Interviewer: The target is an ANTAR domain-containing protein from Mycobacteriaceae: MTQVDRRADPDSRRVIDLAIGILMGLRGCSEGEAFDDLVDAVHETGIGPAGLAAALTHVVGGKGERVAHQSEVIRVWGHLLTTRSGLRDRDHLN

The starting nanobody, numbered sequentially, is: QVQLVESGGGSVQAGGSLRLSCAASGYNVELSIHGWFRQAPGKEREGVAALNGLLGRTYYADSVKGRFTVSLDNAKNTVYLQMNSLKPEDTALYYCAASLRDIPNFLEPEEYGYWGQGTQVTVSA

Structure prediction before any mutation:
């Protein structure tokens, strides 16, 4: 086992891939634009990319459970999660 | 300030192996795209290998596929190039490079904004 070849965590990559896909869908953008978006969010919040990715994935797909960094995810991407062009506008008006 | 410092170059006989290191500072290798480039005397600088640190995707020039492997270590903020089955044709000054944004062509040197100063690799017959 070499220390230098094992620092990339497969679970972190998987959750980052999910978040990239989510951002591509929410923004209607390319993978590269989603990459830049996630990097910008890391710089804005100081939270690592795997942590933000996990939080975004839970916010989008979760059952309302509170998760770490939830408020930061909503601050950064909340405008995309509530967009009037999205499916939520037609489903949940009171 | 962004800095890239290569090390691990040297002389080796054909068939040997070397591992190059690129110690990065001023940015996080996990948030960046990294390239390894080489320039032999009288030749243009050419892309050898690249890695998207965030997505974990790797790219290789045809001339090195199966022989070279690019990787990173987030804890050390360092990118590596493992070079196996070295040939005299691999003799060159090797550079690491970084982009803090996504780029369309990972083996093209003009896409990268940050560069190390290079480490010499010499492969004797």
């Amino acid at each position: 086992m070499t220390q230098v070849d094992r620092r990339a965590d497969p679970d972190s990559r998987r959750v980052i891939d999910l978040a990239i896909g989510i951002l591509m869908g929410l923004r209607g953008c390319s993978e590269g634009e989603a990459f830049d978006d996630l990097v910008d969010a890391v710089h804005e919040t100081g939270i690592g990319p795997a942590g933000l990715a996990a939080a975004l994935t839970h916010v989008v797909g979760g059952k309302g459970e509170r998760v770490a960094h939830q408020s930061e995810v909503i601050r950064v991407w909340g405008h995309l999660l509530t967009t009037r062009s999205g499916l939520r506008d037609r489903d949940h008006l009171n | 300030q962004v800095q890239l410092v290569e090390s691990g170059g040297g002389s080796v006989q054909a068939g040997g192996s070397l591992r190059l290191s690129c110690a990065a500072s001023g940015y996080n290798v996990e948030l960046s795209i990294h390239g390894w480039f080489r320039q032999a005397p009288g030749k243009e600088r050419e892309g050898v290998a690249a890695l998207n640190g965030l997505l974990g995707r790797t790219y290789y020039a045809d001339s090195v596929k199966g022989r070279f492997t690019v990787s990173l270590d987030n804890a050390k903020n360092t990118v590596y190039l493992q070079m196996n089955s070295l040939k005299p044709e691999d003799t060159a000054l090797y550079y690491c490079a970084a982009s803090l944004r996504d780029i369309p062509n990972f083996l093209e040197p003009e896409e990268y904004g940050y560069w190390g100063q290079g480490t010499q690799v010499t492969v004797s017959a």

Designer: Every structure and binding outcome here is computed, with none measured by experiment.

Interviewer: Take the binder's glutamate 30 to lysine, leucine 31 to methionine and aspartate 102 to glutamate. On the target, Glu30 touches Pro49; Leu31 touches Val39, Val42 and Pro49; and Asp102 meets Gly32, Phe35 and Asp36. Is predicted affinity enhanced?

Designer: No, greatly diminished. No reliable complex emerges, so the substitutions can't be judged separately.

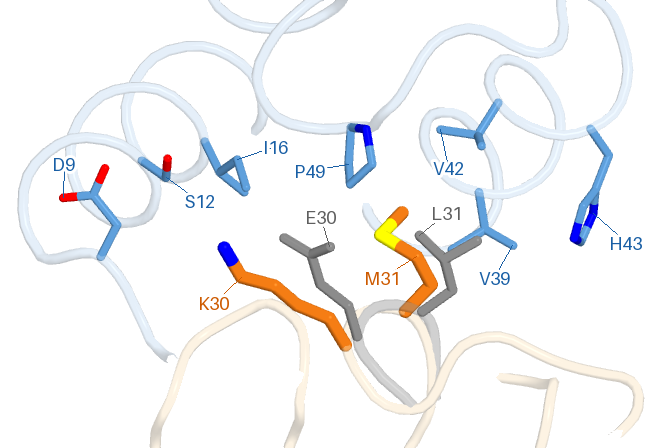
Leucine 31 to methionine and glutamate 30 to lysine, overlaid on the earlier pose near target Val39, Val42 and Pro49, with old side chains gray, new ones orange and target residues blue. Only one of the repeated predictions is pictured each time, with dashes for its possible hydrogen bonds; the text counts only contacts that most of the models share.

Interviewer: After serine 99, which has no steady contact, goes to alanine and aspartate 102 to serine, is modelled binding more or less avid?

Designer: Far more avid, and this becomes the working design. Ala99 makes no steady contact either. Ser102 keeps a backbone hydrogen bond to target Asp36 and adds hydrogen bonds to that residue and Gly32's backbone. Removing a negative charge beside Asp36 plausibly helps, though neither substitution is isolated.

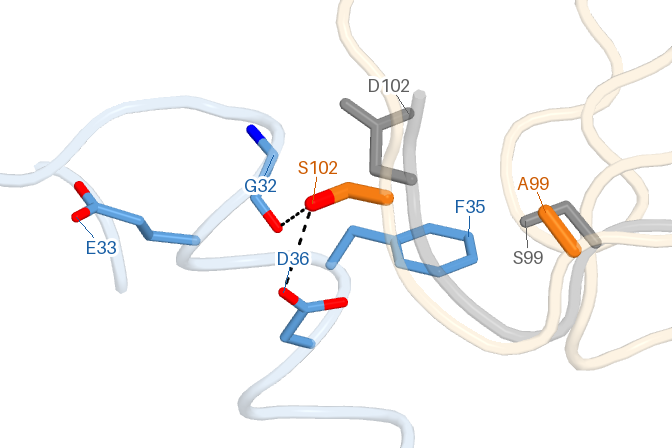
Aspartate 102 to serine and serine 99 to alanine, with target Gly32, Phe35 and Asp36.

Interviewer: Next come glutamate 30 to tyrosine, leucine 54 to threonine and leucine 55 to alanine. Leu54 lies against target Ile16, Phe35, Leu38 and Pro49, and Leu55 against Ile20 and Glu31. Which way would predicted binding move?

Designer: Sharply downward, with no dependable pose. Shrinking both leucines may leave that hydrophobic surface poorly covered.

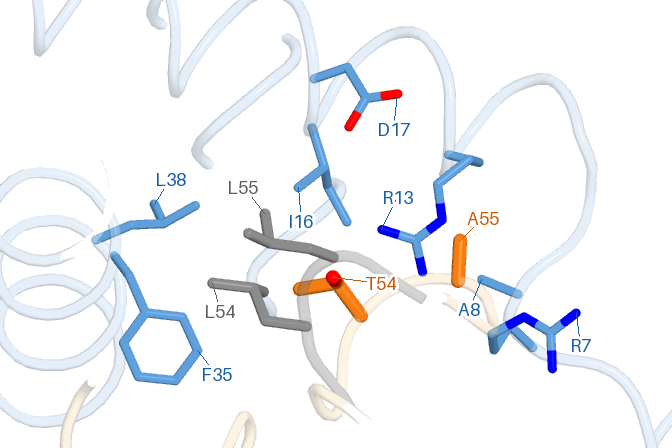
Leucine 54 to threonine and leucine 55 to alanine, overlaid on the earlier pose near target Ile16, Phe35 and Leu38.

Interviewer: Do leucine 55 to valine and glycine 56 to glutamate enhance computed affinity? Gly56 only grazes target Arg7 and Arg13.

Designer: No, it's comparable, so the working design stays. Glu56 forms a salt bridge with target Arg13 and Val55 touches Asp17 instead, while Ser102 loses its added hydrogen bonds. Gains and losses may cancel.

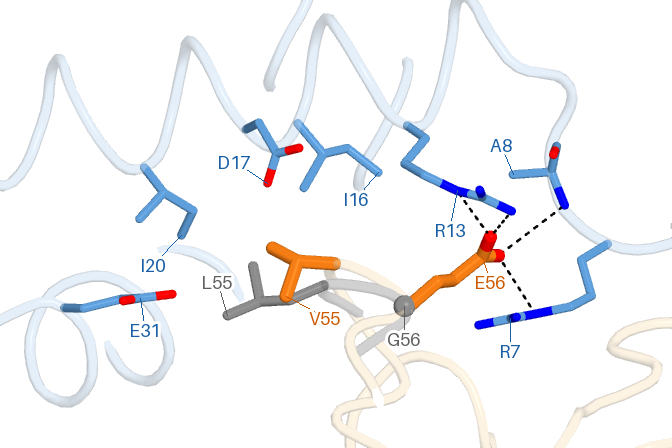
Leucine 55 to valine and glycine 56 to glutamate, with target Arg13, Asp17 and Ile20.

Interviewer: Asn52 rests on target Phe35. After asparagine 52 to isoleucine and serine 102 to glycine, is modelled binding more or less avid?

Designer: Far less avid. Ile52 still meets Phe35, and Gly102 keeps only the backbone bond. Leu54 loses target Leu38, and Leu55 shifts to Ile16 and Asp17, suggesting a disturbed CDR2 loop.

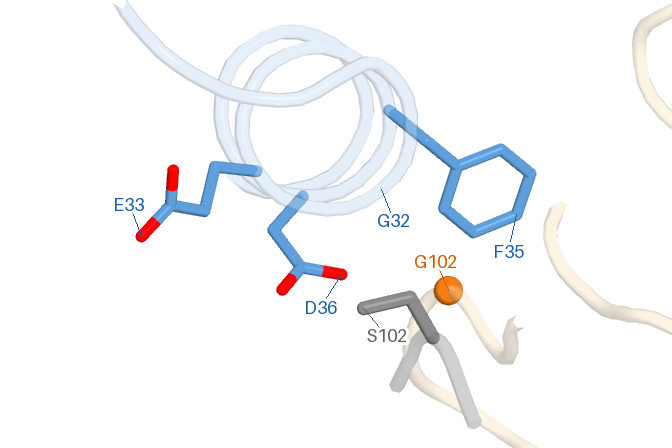
Serine 102 to glycine, with target Gly32 and Asp36.

Interviewer: At positions we've met, where would leucine 54 to tyrosine, glycine 56 to tyrosine and serine 102 to histidine move predicted binding?

Designer: Steeply downward, leaving no trustworthy complex. The added rings may crowd the interface.

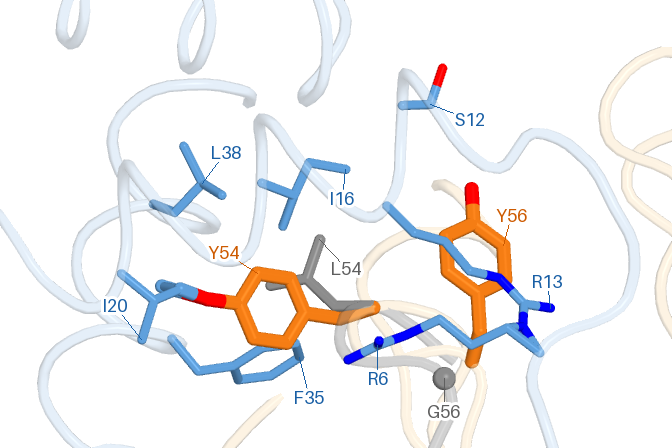
Leucine 54 and glycine 56 to tyrosine, with target Arg13, Ile16 and Phe35.

Interviewer: Arg57 forms a salt bridge with target Glu31. Does the variant with leucine 31 to valine, leucine 54 to isoleucine and arginine 57 to histidine show enhanced computed affinity?

Designer: No, greatly diminished, and its placement is uncertain. Valine and isoleucine are hydrophobic but branch nearer the backbone than leucine, so they may fit poorly. Histidine is shorter than arginine and mostly uncharged.

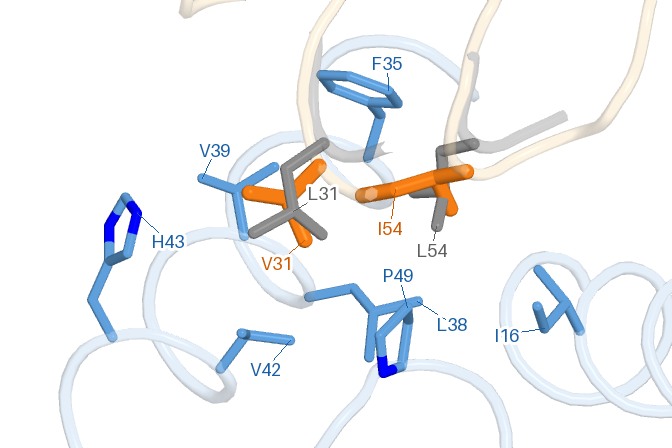
Leucine 54 to isoleucine and leucine 31 to valine, with target Phe35, Val39 and Val42.

Interviewer: The binder's Ser32 just brushes target Phe35. After serine 32 to alanine, asparagine 52 to isoleucine and arginine 57 to serine, is modelled binding more or less avid?

Designer: Less avid. Ile52 keeps Phe35, but Ala32 and Ser57 have no steady contacts and the pose shifts. Both Leu55's contact and the salt bridge with target Glu31 disappear, which probably contributes.

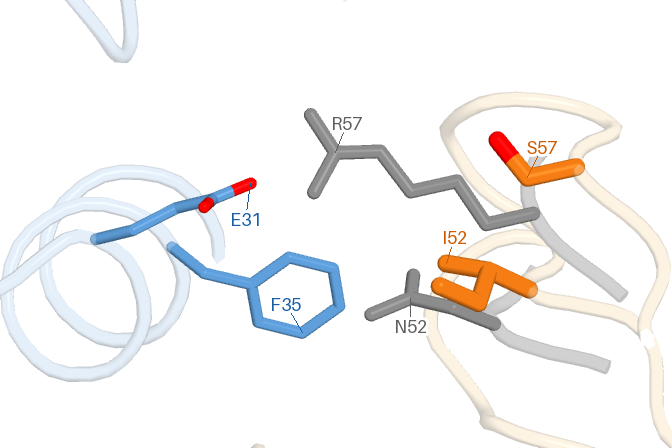
Asparagine 52 to isoleucine and arginine 57 to serine, with target Glu31 and Phe35.

Interviewer: Arg101 forms salt bridges with target Asp36 and Asp40. Which way would leucine 55 to phenylalanine and arginine 101 to histidine move predicted binding?

Designer: Far downward. Phe55 reaches target Ile16, Ile20, Glu31 and Phe35, but His101 merely skims Phe35 and Asp36, and Ser102 loses a hydrogen bond to Asp36. Broader packing apparently can't replace the charge pairing.

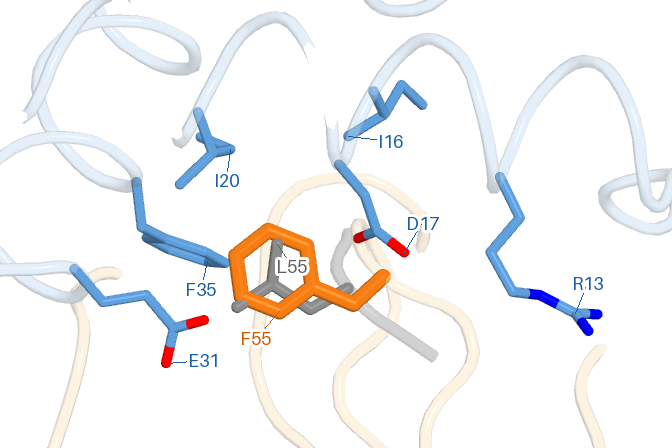
Leucine 55 to phenylalanine, with target Ile16, Ile20, Glu31 and Phe35.

Interviewer: Do leucine 31 to alanine and asparagine 52 to arginine, beside target Val39 and Phe35 respectively, enhance computed affinity?

Designer: No, it's much diminished, with no credible pose. Alanine probably gives up hydrophobic packing, and arginine may be too long beside Phe35.

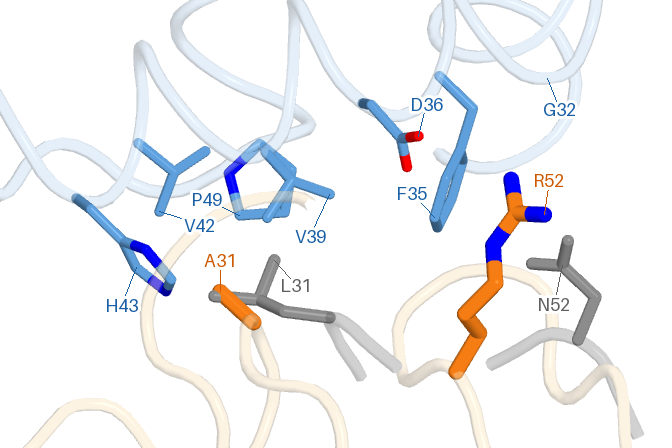
Leucine 31 to alanine and asparagine 52 to arginine, with target Phe35, Val39 and Val42.

Interviewer: After leucine 54 to serine and glycine 56 to serine, is modelled binding more or less avid?

Designer: Much less avid, and the complex is unresolved. Position 56 tolerated glutamate in another variant, so I suspect the loss of Leu54's hydrophobic fit.

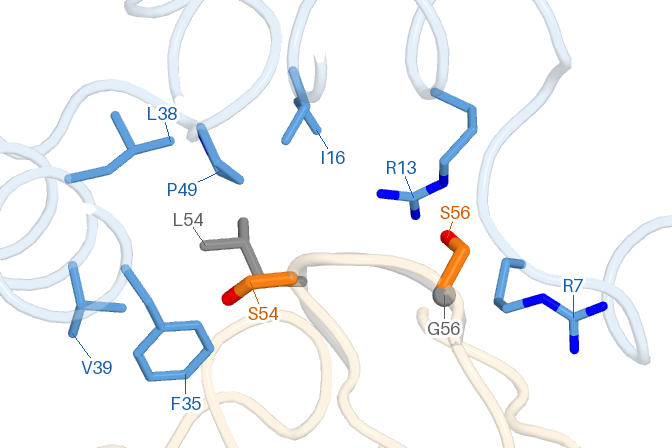
Leucine 54 and glycine 56 to serine, overlaid on the earlier pose near target Ile16, Phe35 and Leu38.

Interviewer: Where would leucine 31 to phenylalanine and arginine 101 to asparagine move predicted binding?

Designer: Sharply downward, again without a reliable pose. Asparagine can't form salt bridges with the target's aspartates, and phenylalanine may fit its valines badly.

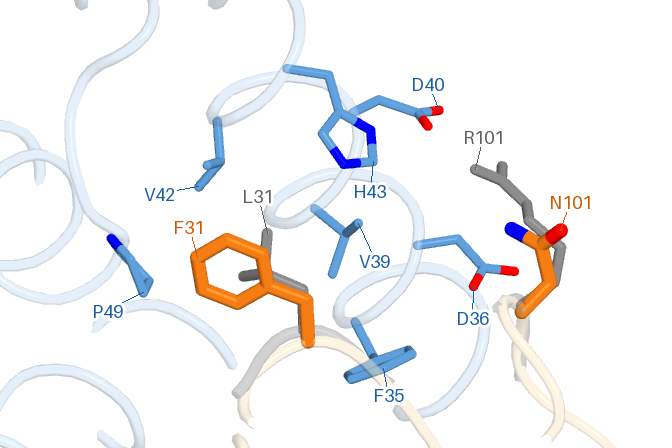
Leucine 31 to phenylalanine and arginine 101 to asparagine, with target Asp36, Val39, Asp40 and Val42.

Interviewer: Do glutamate 30 to aspartate and serine 102 to glycine enhance computed affinity?

Designer: No, it's comparable, and the working design stands. Asp30 loses target Pro49, and Gly102 retains only the backbone bond to Asp36. So the serine's extra bonds look dispensable, and Ile52 becomes the likelier cause of the earlier drop with Gly102.

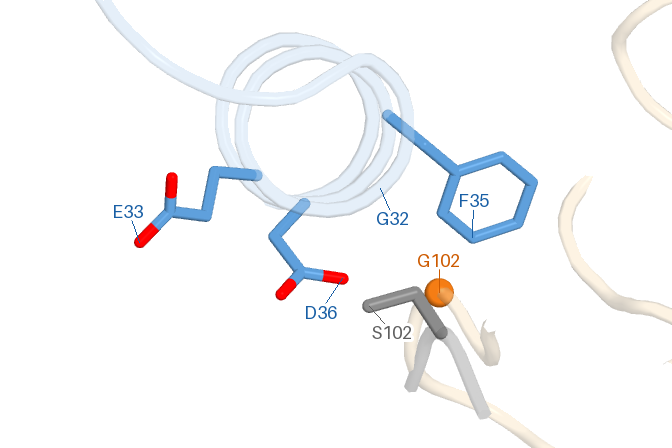
Serine 102 to glycine, with target Gly32, Phe35 and Asp36.

Interviewer: Gly53 has no steady contact. After asparagine 52 to threonine, glycine 53 to tryptophan and leucine 54 to phenylalanine, is modelled binding more or less avid?

Designer: Far less avid. Trp53 reaches target Arg7 and Ala8, and Phe54 adds Val39. But Thr52 loses Phe35, Glu30 loses Pro49, and Leu55 trades Glu31 for Phe35. The bulk may strain the fit, though the contacts don't fully explain the fall.

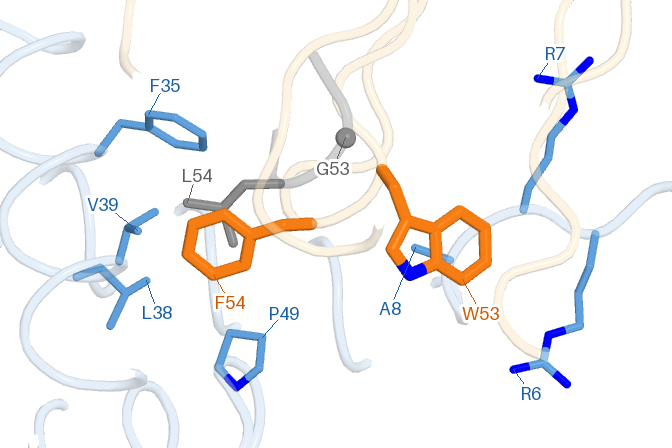
Leucine 54 to phenylalanine and glycine 53 to tryptophan, with target Arg7, Ala8, Phe35 and Val39.

Interviewer: Which way would asparagine 52 to isoleucine, leucine 55 to valine and arginine 57 to serine move predicted binding?

Designer: Downward. Ile52 stays on target Phe35, but the pose shifts, Ser57 loses the salt bridge, and Val55 only grazes Arg13, Ile16 and Asp17. Leu54 also leaves Ile16 and Leu38, so CDR2 seems less well seated.

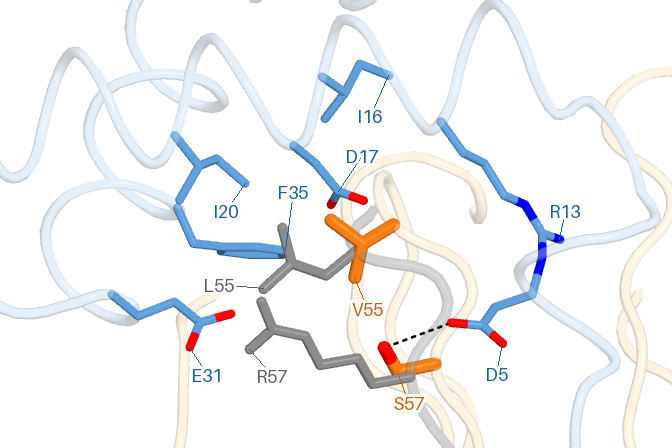
Leucine 55 to valine and arginine 57 to serine, with target Ile16, Asp17 and Glu31.

Interviewer: Pro104 makes no steady contact. Does the variant with serine 32 to alanine, serine 102 to alanine and proline 104 to aspartate show enhanced computed affinity?

Designer: Yes, enhanced, and it becomes the working design. Ala102 packs against target Gly32 and Phe35 and keeps the backbone bond to Asp36. Its methyl group may suit that spot, but Ala32 and Asp104, though lacking steady contacts, could contribute indirectly.

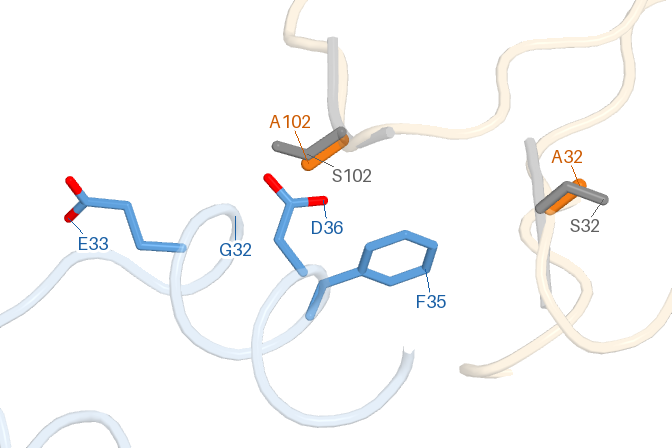
Serine 102 and serine 32 to alanine, with target Gly32, Phe35 and Asp36.

Interviewer: Which design is best overall?

Designer: That one, with a confidently modelled interface and far better predicted binding than the start. It carries Ala32, Ala99, Ala102 and Asp104: QVQLVESGGGSVQAGGSLRLSCAASGYNVELAIHGWFRQAPGKEREGVAALNGLLGRTYYADSVKGRFTVSLDNAKNTVYLQMNSLKPEDTALYYCAAALRAIDNFLEPEEYGYWGQGTQVTVSA

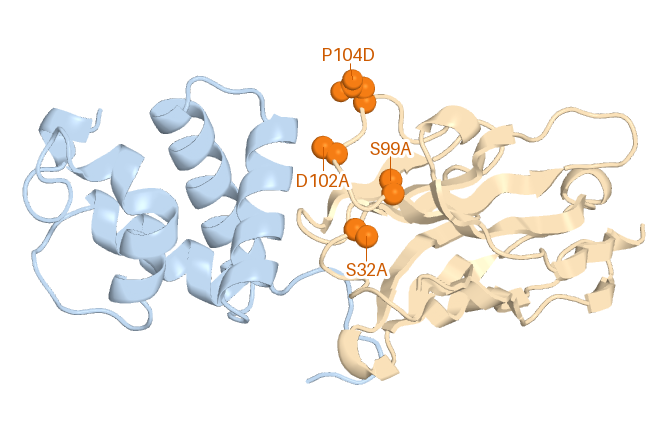
The final complex, with the target pale blue, the binder pale orange and substituted side chains as orange spheres.

Interviewer: What does this target want from a binder?

Designer: The predictions favor hydrophobic packing flanked by salt bridges. Leu31 covers target Val39, Val42 and Pro49, while Leu54 covers Ile16, Phe35, Leu38 and Pro49. Ile33 and Asn52 also rest on Phe35, and Leu55 reaches Ile20. Arg57 pairs with target Glu31, and Arg101 with Asp36 and Asp40. Binder position 102 does best small and uncharged, with its backbone bonded to Asp36.

The predictions discourage an acidic or bulky residue at 102, and replacing Leu31, Asn52, Leu54 or either arginine. Every variant altering one of those five fared worse, though always alongside other substitutions. Extra contacts from large rings never made up for the accompanying losses.